The target was a DUF2007 domain-containing protein from Bacteroidota.

Target sequence: MESDWQVVYSTDKEYIAEMIKALLEDNEMDAFIMNKKDSFYVTIGDIEIYVKRDDLLKAKLLINNSGFE

Starting nanobody, numbered sequentially along the chain: QVQLVESGGGLVQAGGSLRLSCAASGATFDFVILTWFRQAPGKEREFVAAVVRSRGRTTYLPSVKGRFTISRDNAKNTVYLQMSSLKPEDTAVYYCGGLLRLSPDGLNYKFYWGQGTQVTVSS

Computed backbone of the complex, before any changes:
């Protein structure tokens, strides 16, 4: 059941990722967060939000129009 | 028009408890996520907790997990932060925030901040 998942946004702040996921779900898109931080080493920045390929363009537009930074 | 107003801050001894409230007012009450942040003097604003409208999923800053509980009361348009086992390092101004849906088509959202409420934890 593996849909083709694409990264739509990347951030170093977990709360930004949660806000984006909530925004996408409010628009009936499936989304998940992947935190790529190595648990042994702390690094800045690799929290990614994924959407299905068919949703990618809509999700990018929605995120851009919502003014996250 | 849309306003978030915090209350419930104050002075409390270490080990004590406090409940913060944040009342939303305005034309709409459709917050997709409600949050608490805090800022101590000379430090950056720090995420504390969030609750998502759908399914009520919560997320916490690791250092407060197990001590703080975020909840929402849709009938009162209010979000709460129940704080227990308070420590001096929890001293900060606490800010309510939320992402609000502005249109029925789901294309316009805006994040709103409250003005903050001071929490001071004495040793």
């Amino acid at each position: 059941m593996e849909s083709d998942w694409q990264v739509v946004y990347s951030t170093d702040k977990e709360y930004i990722a949660e806000m984006i996921k909530a925004l996408l779900e409010d628009n009936e898109m499936d989304a998940f967060i992947m935190n790529k931080k190595d648990s042994f080493y702390v690094t800045i920045g690799d929290i990614e939000i994924y959407v299905k390929r068919d949703d990618l363009l809509k999700a990018k537009l929605l995120i851009n129009n919502s003014g996250f930074e | 028009q849309v306003q978030l107003v915090e209350s419930g801050g104050g002075l409390v001894q270490a080990g004590g408890s406090l409940r913060l409230s944040c009342a939303a007012s305005g034309a709409t009450f459709d917050f997709v996520i409600l949050t608490w942040f805090r800022q101590a003097p000379g430090k950056e604003r720090e995420f504390v907790a969030a609750v998502v409208r759908s399914r009520g999923r919560t997320t916490y800053l690791p250092s407060v997990k197990g001590r703080f509980t975020i909840s929402r009361d849709n009938a009162k348009n209010t979000v709460y932060l129940q704080m227990s086992s308070l420590k001096p390092e929890d001293t900060a101004v606490y800010y309510c925030g939320g992402l609000l849906r502005l249109s029925p088509d789901g294309l316009n959202y805006k994040f709103y901040w409250g003005q903050g409420t001071q929490v001071t934890v004495s040793s």

All structures and binding changes described here were computed, not measured.

## Round 1: Arg57Pro/Leu99Met/Leu107Ile

The binder's Arg57 (CDR2) formed a salt bridge with target Glu25 and lay against the like-charged Lys21. In CDR3, Leu99 packed against target Leu23 and Phe68, while Leu107 grazed Leu62 and Asn65.

Predicted binding was essentially unchanged, so the starting design remained the parent, the best design so far. Pro57 made no lasting contact, Met99 kept only Phe68, and Ile107 stayed peripheral. The binder's Arg55 picked up Glu25, perhaps compensating for the lost arginine.

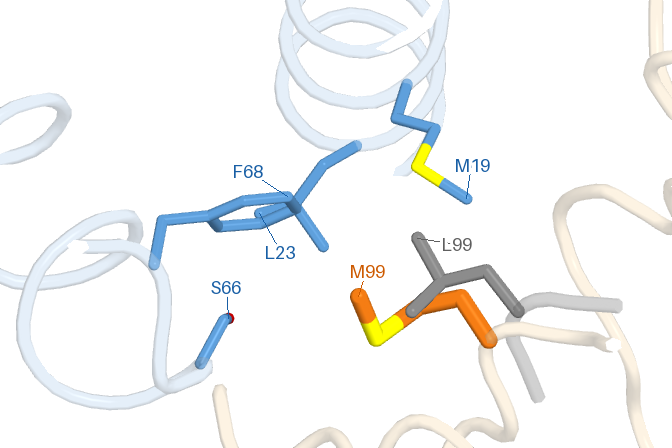
Leu99Met near target Met19, Leu23 and Phe68, with the old side chain gray, the new one orange and target residues blue. Here and below, any dashes link polar atoms that lie close in one sampled model; the text goes by what most predictions agree on, which may be fewer bonds.

## Round 2: Val32Ala/Ser54Ile/Asn108Tyr

Val32 (CDR1) rested on target Asp26, Ser54 (CDR2) brushed target Glu25, and Asn108 (CDR3) had no stable partner.

Together, the changes were predicted to boost binding, and this variant became the parent. Ala32 and Ile54 kept their predecessors' contacts, while Tyr108 reached target Asn65 and the binder's Tyr109 let go of target Leu62. The added aromatic surface may have helped, though no change was tested alone.

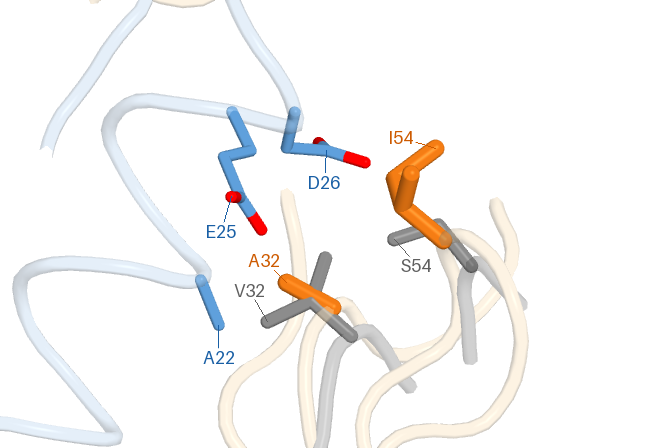
Val32Ala and Ser54Ile beside target Ala22, Glu25 and Asp26.

## Round 3: Tyr108Leu/Tyr109Leu

In CDR3, Tyr108 lay against target Asn65. Tyr109 packed against target Leu23 and Asp26 and hydrogen-bonded to Asp26 and Asn27.

This pair was predicted to diminish binding sharply and was discarded. The model could not place the binder reliably. Leucine has neither tyrosine's flat ring nor its hydroxyl, so losing Tyr109's polar contacts is a plausible cause, although Tyr108 was lost too.

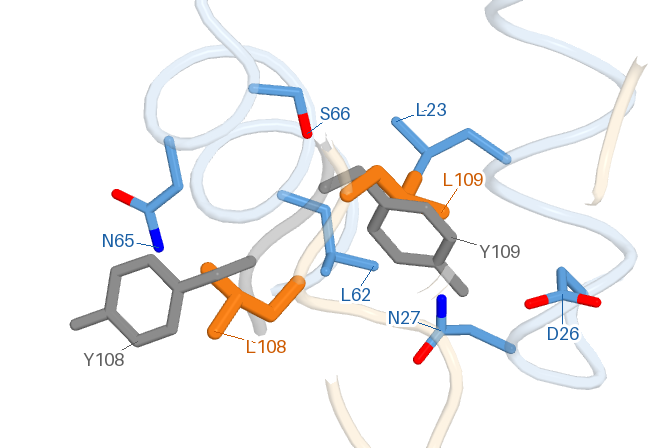
Tyr108Leu/Tyr109Leu overlaid on the parent's pose, near target Leu23, Asp26, Asn27 and Asn65.

## Round 4: Leu34Met

Leu34, in CDR1, had no consistent contact with the target.

Methionine here was predicted to diminish binding, and the parent was kept. Met34 made no steady contact either, so the interface does not explain the result. This position usually faces the nanobody's core, where it could influence the loops indirectly.

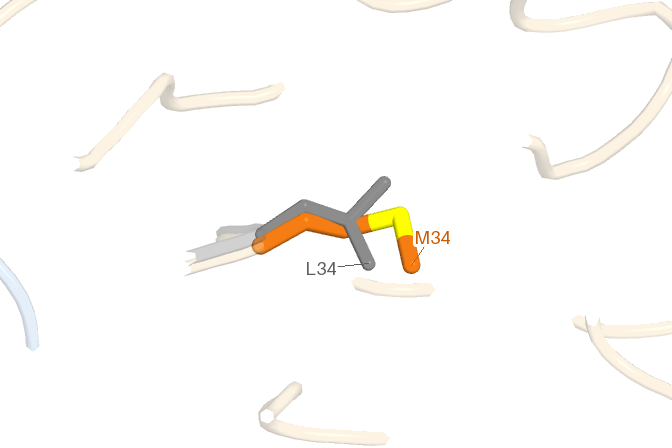
Leu34Met, with no target residue close enough to draw.

## Round 5: Val52Pro/Phe111Asn

Val52 (CDR2) sat against target Ala22, and Phe111 (CDR3) against target Met19.

The prediction was for greatly diminished binding, so neither change was kept. No credible binding arrangement emerged. Asparagine is a poor substitute for an aromatic ring beside a greasy methionine, and proline may have distorted the CDR2 backbone. Either could account for the loss.

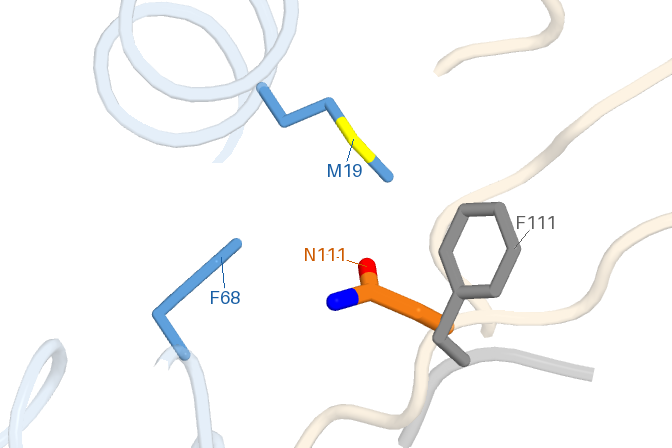
Phe111Asn beside target Met19 and Phe68.

## Round 6: Arg57Tyr/Gly106Tyr

Arg57 now bridged target Glu18 and Glu25 while lying against Lys21. Gly106 (CDR3) made a backbone hydrogen bond to target Asn27.

The two tyrosines were predicted to diminish binding severely and were dropped. Tyr57 only packed against Glu18, and Tyr106 merely skimmed Asn27 and Leu62. The backbone bond from the binder's Leu107 to target Asn65 also vanished. Since round 1 tolerated losing Arg57, a disturbed CDR3 backbone seems the likelier cause.

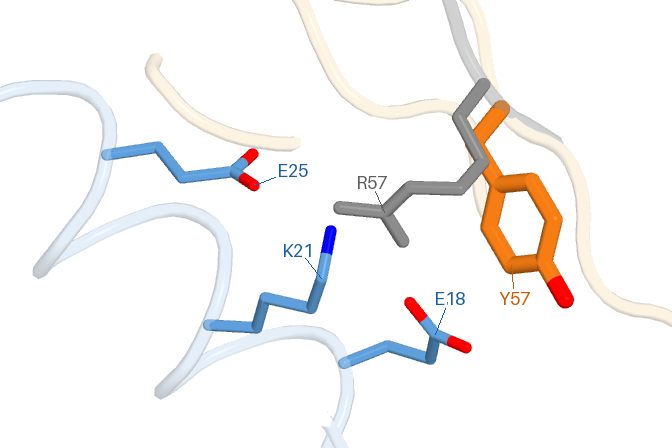
Arg57Tyr among target Glu18, Lys21 and Glu25.

## Round 7: Arg101Asn

Arg101 (CDR3) only lightly touched target Asp26 in this parent.

Asparagine was predicted to diminish binding, leaving the parent in place. Asn101 found no partner, and although the binder's Tyr109 regained target Leu62, Leu107 lost its backbone bond to target Asn65. A long, positive side chain probably suits this acidic spot even without a persistent salt bridge.

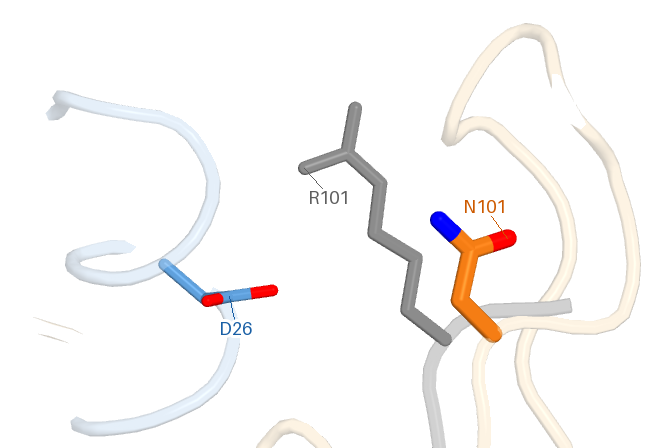
Arg101Asn near target Asp26.

## Round 8: Ile33His

Ile33 (CDR1) nestled against Glu18, Met19 and Ala22 on a target helix.

With histidine, the model predicted diminished binding, and the change was set aside. His33 touched the same residues, while the binder's Trp113 gained target Tyr15 and Arg57 slipped off target Lys21. A flat, polar ring presumably suited this largely nonpolar patch less well, despite having the same neighbors.

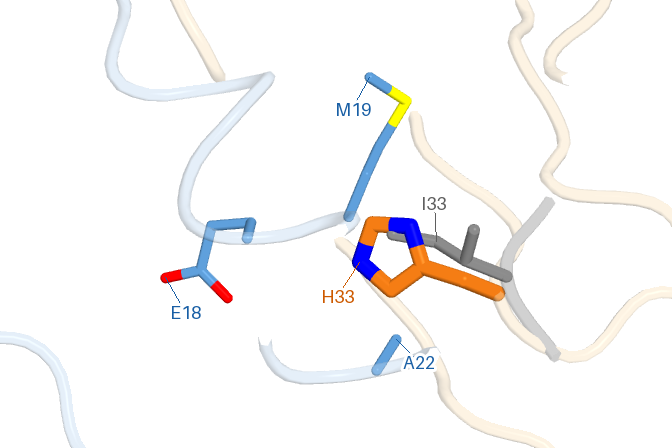
Ile33His against target Glu18, Met19 and Ala22.

## Round 9: Ile33Leu/Arg57Gln/Thr59Met

Ile33 covered target Glu18, Met19 and Ala22. In CDR2, Arg57 paired with target Glu18 and Glu25, and Thr59 leaned on Glu18.

This combination was predicted to diminish binding and was not adopted. Leu33 retained only Met19, Gln57 disengaged, and Met59 stayed on Glu18. Isoleucine's particular branching may fit the helix better than leucine's, though the other changes could have contributed.

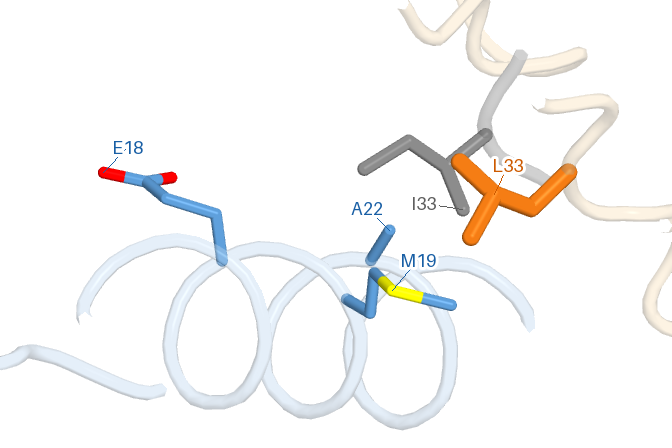
Ile33Leu beside target Glu18, Met19 and Ala22.

## Round 10: Ala32Phe

The methyl group of Ala32, in CDR1, sat against target Asp26.

This single change was predicted to diminish binding drastically, so alanine stayed. The complex could no longer be modelled with confidence. Where even alanine reaches the target, there is probably no room for a phenyl ring.

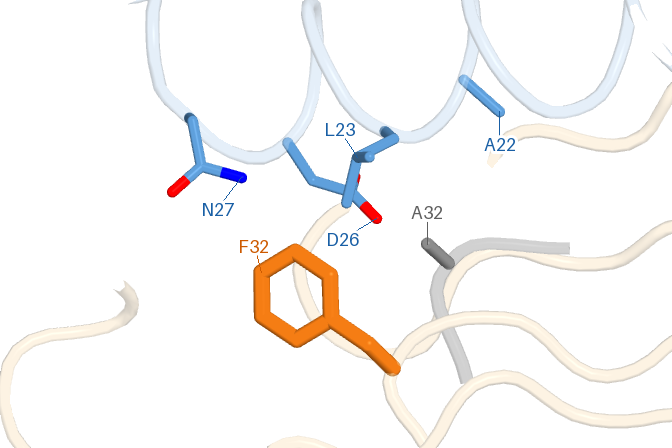
Ala32Phe near target Ala22, Leu23, Asp26 and Asn27.

## Round 11: Ile54Leu/Tyr109Phe

Ile54 made glancing contact with target Glu25. Tyr109 lay on target Leu23 and Asp26, with hydrogen bonds to Asp26 and Asn27.

Although chemically conservative, the pair was predicted to diminish binding steeply and was rejected. It yielded no dependable pose. Phenylalanine keeps the ring but lacks the hydroxyl, which, alongside round 3, suggests that Tyr109's hydrogen bonding mattered. Ile54Leu cannot be excluded as a cause.

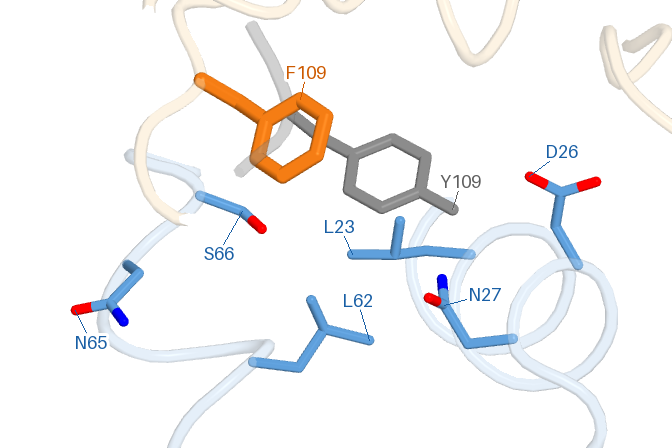
Tyr109Phe near target Leu23, Asp26, Asn27 and Leu62.

## Round 12: Leu34Met/Val52Ser

Leu34 (CDR1) had no regular target partner, while Val52 (CDR2) pressed against target Ala22.

The pair was predicted to boost binding and became the new parent. Met34 remained out of contact, and Ser52 only brushed Ala22. Because Leu34Met alone was unfavorable in this same parent, the gain points to Val52Ser, at least alongside Met34. The smaller side chain may have eased crowding, but the contacts offer no clear explanation.

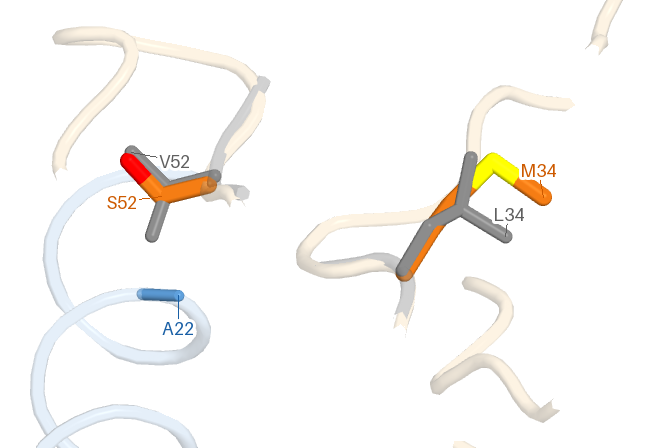
Val52Ser and Leu34Met, shown with target Ala22.

## Round 13: Leu99Pro

Leu99 (CDR3) spanned the target's hydrophobic Leu23 and Phe68.

Proline was predicted to diminish binding and was not retained. Pro99 held Leu23 but lost Phe68. Nearby packing rearranged, with the binder's Phe111 gaining Phe68 and Tyr109 no longer packing on target Asp26. Methionine had been tolerated in round 1, so proline was probably too short or too restrictive for the backbone.

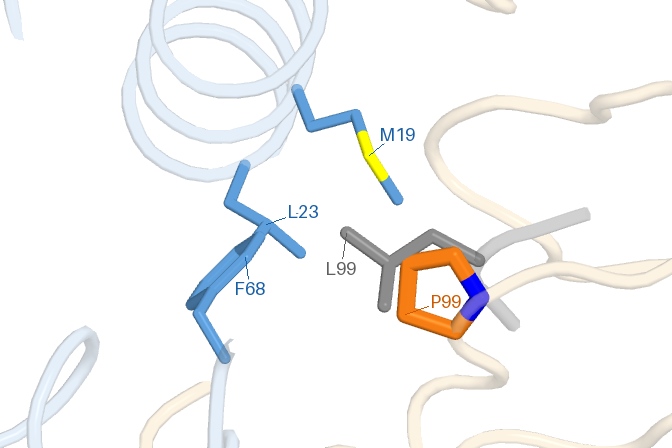
Leu99Pro beside target Met19, Leu23 and Phe68.

## Round 14: Arg57Thr/Thr59Arg/Tyr108Gln

Arg57 formed a salt bridge with target Glu18 and lay against Lys21. Thr59 contacted target Glu14 and Glu18, and Tyr108 rested on target Asn65.

Binding was predicted to diminish greatly, and the parent stood. The binder's placement became too uncertain to read contacts from. Arginine at 59 may have been too bulky despite its acidic neighbors, or Tyr108's ring may have been missed. These effects could not be separated.

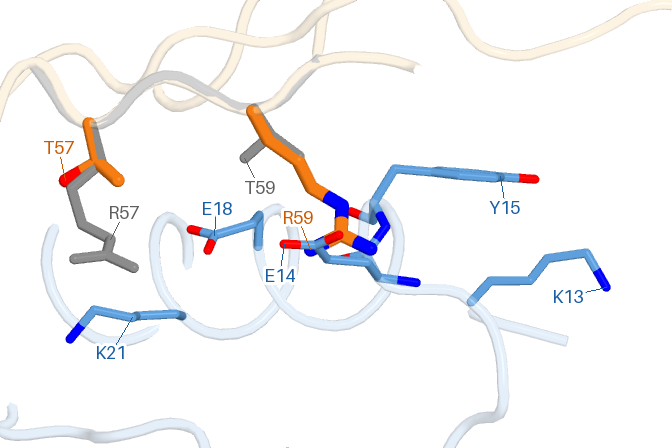
Thr59Arg and Arg57Thr superimposed on the parent's pose, near target Glu14, Glu18 and Lys21.

## Round 15: Ala32Ile/Phe111Leu

Ala32 touched target Ala22 and Asp26, while Phe111 covered target Met19.

The model predicted heavily diminished binding, and both changes were dropped. Yet Ile32 added target Leu23 and Leu111 added target Phe68, while the binder's framework Phe37 lost Met19. Extra contacts need not mean a better fit: as in round 10, bulk at 32 may have crowded the helix, though losing Phe111's ring could also have mattered.

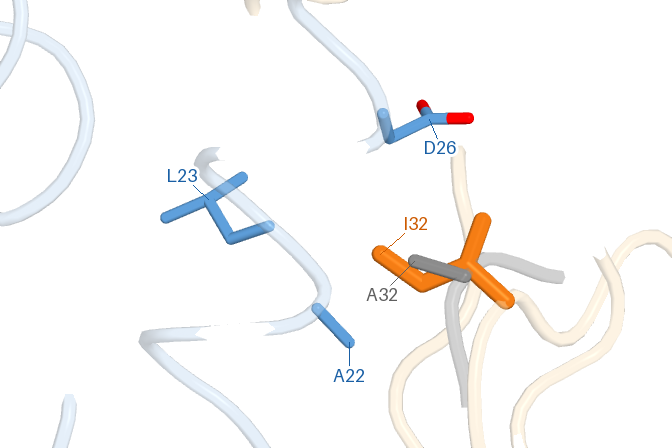
Ala32Ile against target Ala22, Leu23 and Asp26.

## Round 16: Ile33Asn/Ile54Leu/Leu99Asn

Ile33 packed against target Glu18, Met19 and Ala22, Ile54 against target Glu25, and Leu99 against target Leu23 and Phe68.

These changes were predicted to diminish binding profoundly and were not carried forward. The binder shifted, and its Phe47 left target Tyr15. Asn33 moved to Ala22 and Asp26, making a backbone hydrogen bond with the latter. Asn99 bonded to Met19's backbone but lost Phe68, and Leu54 disengaged. The new polar bonds apparently could not replace hydrophobic packing.

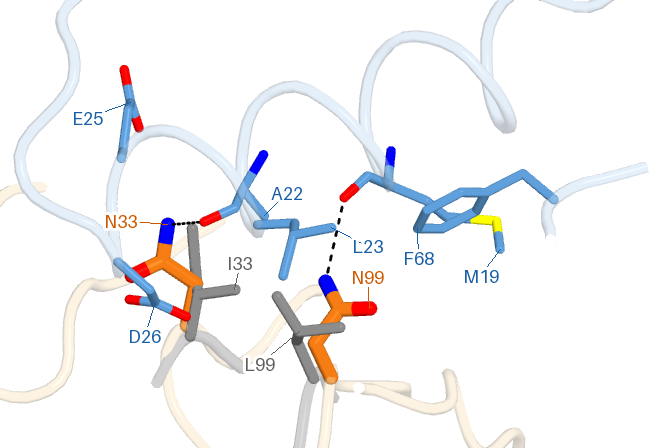
Ile33Asn and Leu99Asn near target Met19, Ala22, Leu23 and Asp26, with the parent overlaid on the new pose.

## Round 17: Arg57Ser

Arg57 (CDR2) paired with target Glu18 while lying against target Lys21.

Serine left predicted binding about the same, so the parent was kept. Ser57 made no lasting contact. Arginine's attraction to glutamate may have been offset by repulsion from lysine. This result also suggests that losing Arg57 was not, by itself, behind the declines in rounds 6, 9 and 14.

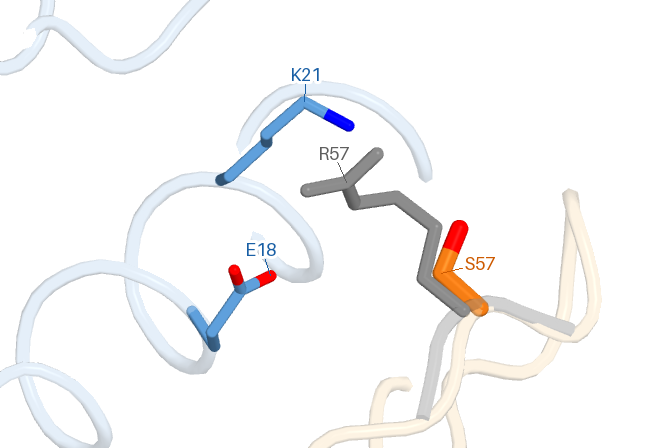
Arg57Ser near target Glu18 and Lys21.

## Round 18: Asp30Gly

Asp30, in CDR1, had no persistent contact with the target.

Glycine was predicted to boost binding, making this variant the parent. Gly30 also stayed out of contact, but the binder's Arg101 gained a salt bridge with target Asp26 and a hydrogen bond to its backbone. Removing a negative charge may have freed that arginine or reduced repulsion from the acidic target. Added loop flexibility is another possibility.

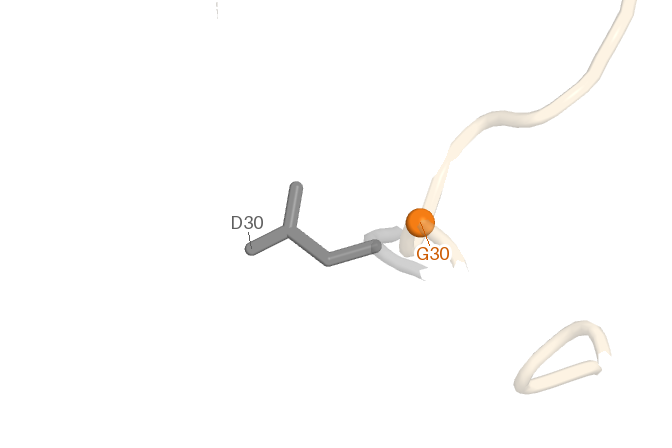
Asp30Gly, with no target residue near enough to show.

## Round 19: Arg55Gly

Arg55 (CDR2) formed a salt bridge with target Glu25.

Its replacement was predicted to diminish binding, and arginine was retained. Gly55 had no steady contact. Unlike Arg57, this arginine appeared to supply a useful charge pair, although glycine might also have loosened the loop.

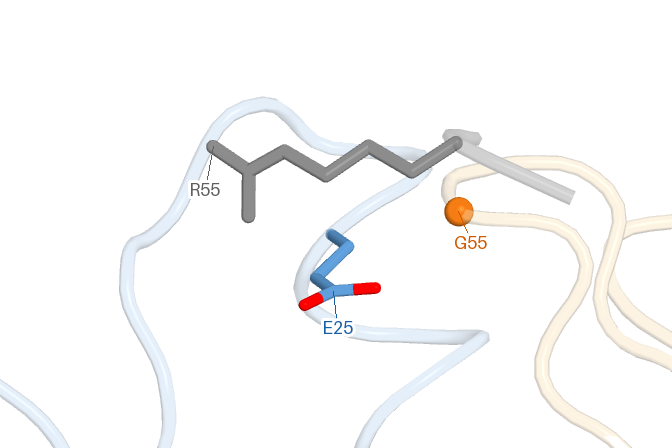
Arg55Gly near target Glu25.

## The final design

The best design came from round 18 and carried Asp30Gly/Val32Ala/Leu34Met/Val52Ser/Ser54Ile/Asn108Tyr. It was predicted to bind far better than the starting nanobody, with moderate confidence in the modelled interface.

Final sequence: QVQLVESGGGLVQAGGSLRLSCAASGATFGFAIMTWFRQAPGKEREFVAAVSRIRGRTTYLPSVKGRFTISRDNAKNTVYLQMSSLKPEDTAVYYCGGLLRLSPDGLYYKFYWGQGTQVTVSS

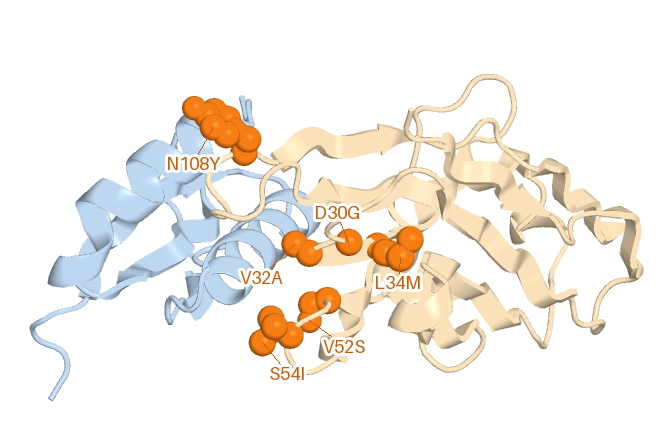
The final complex, with the target pale blue, the binder pale orange and side chains that differ from the start as orange spheres.

## What this target wants

The predictions favored hydrophobic cover for the target's mostly helical site. The binder's Ile33 lay on target Met19 and Ala22, Leu99 on Leu23 and Phe68, and Phe111 on Met19. Framework Phe37 and Phe47 covered target Tyr15 but were never varied.

Around that patch, the model favored positive charge and hydrogen bonds: the binder's Arg55 at target Glu25, Arg101 at Asp26 (joined by the untested Arg53), and Tyr109 at Asp26 and Asn27. The backbone of Gly106 and Leu107 engaged target Asn27 and Asn65, with Tyr108 packing alongside. Arg57 appeared dispensable.

Small residues were preferred at binder positions 30, 32 and 52, namely glycine, alanine and serine, the last tested only with Met34. The predictions argued against bulk at 32, histidine at 33 and proline at 99. Less certainly, since these came in combinations, they also disfavored asparagine at the hydrophobic contacts and replacing Gly106, Tyr109 or Phe111.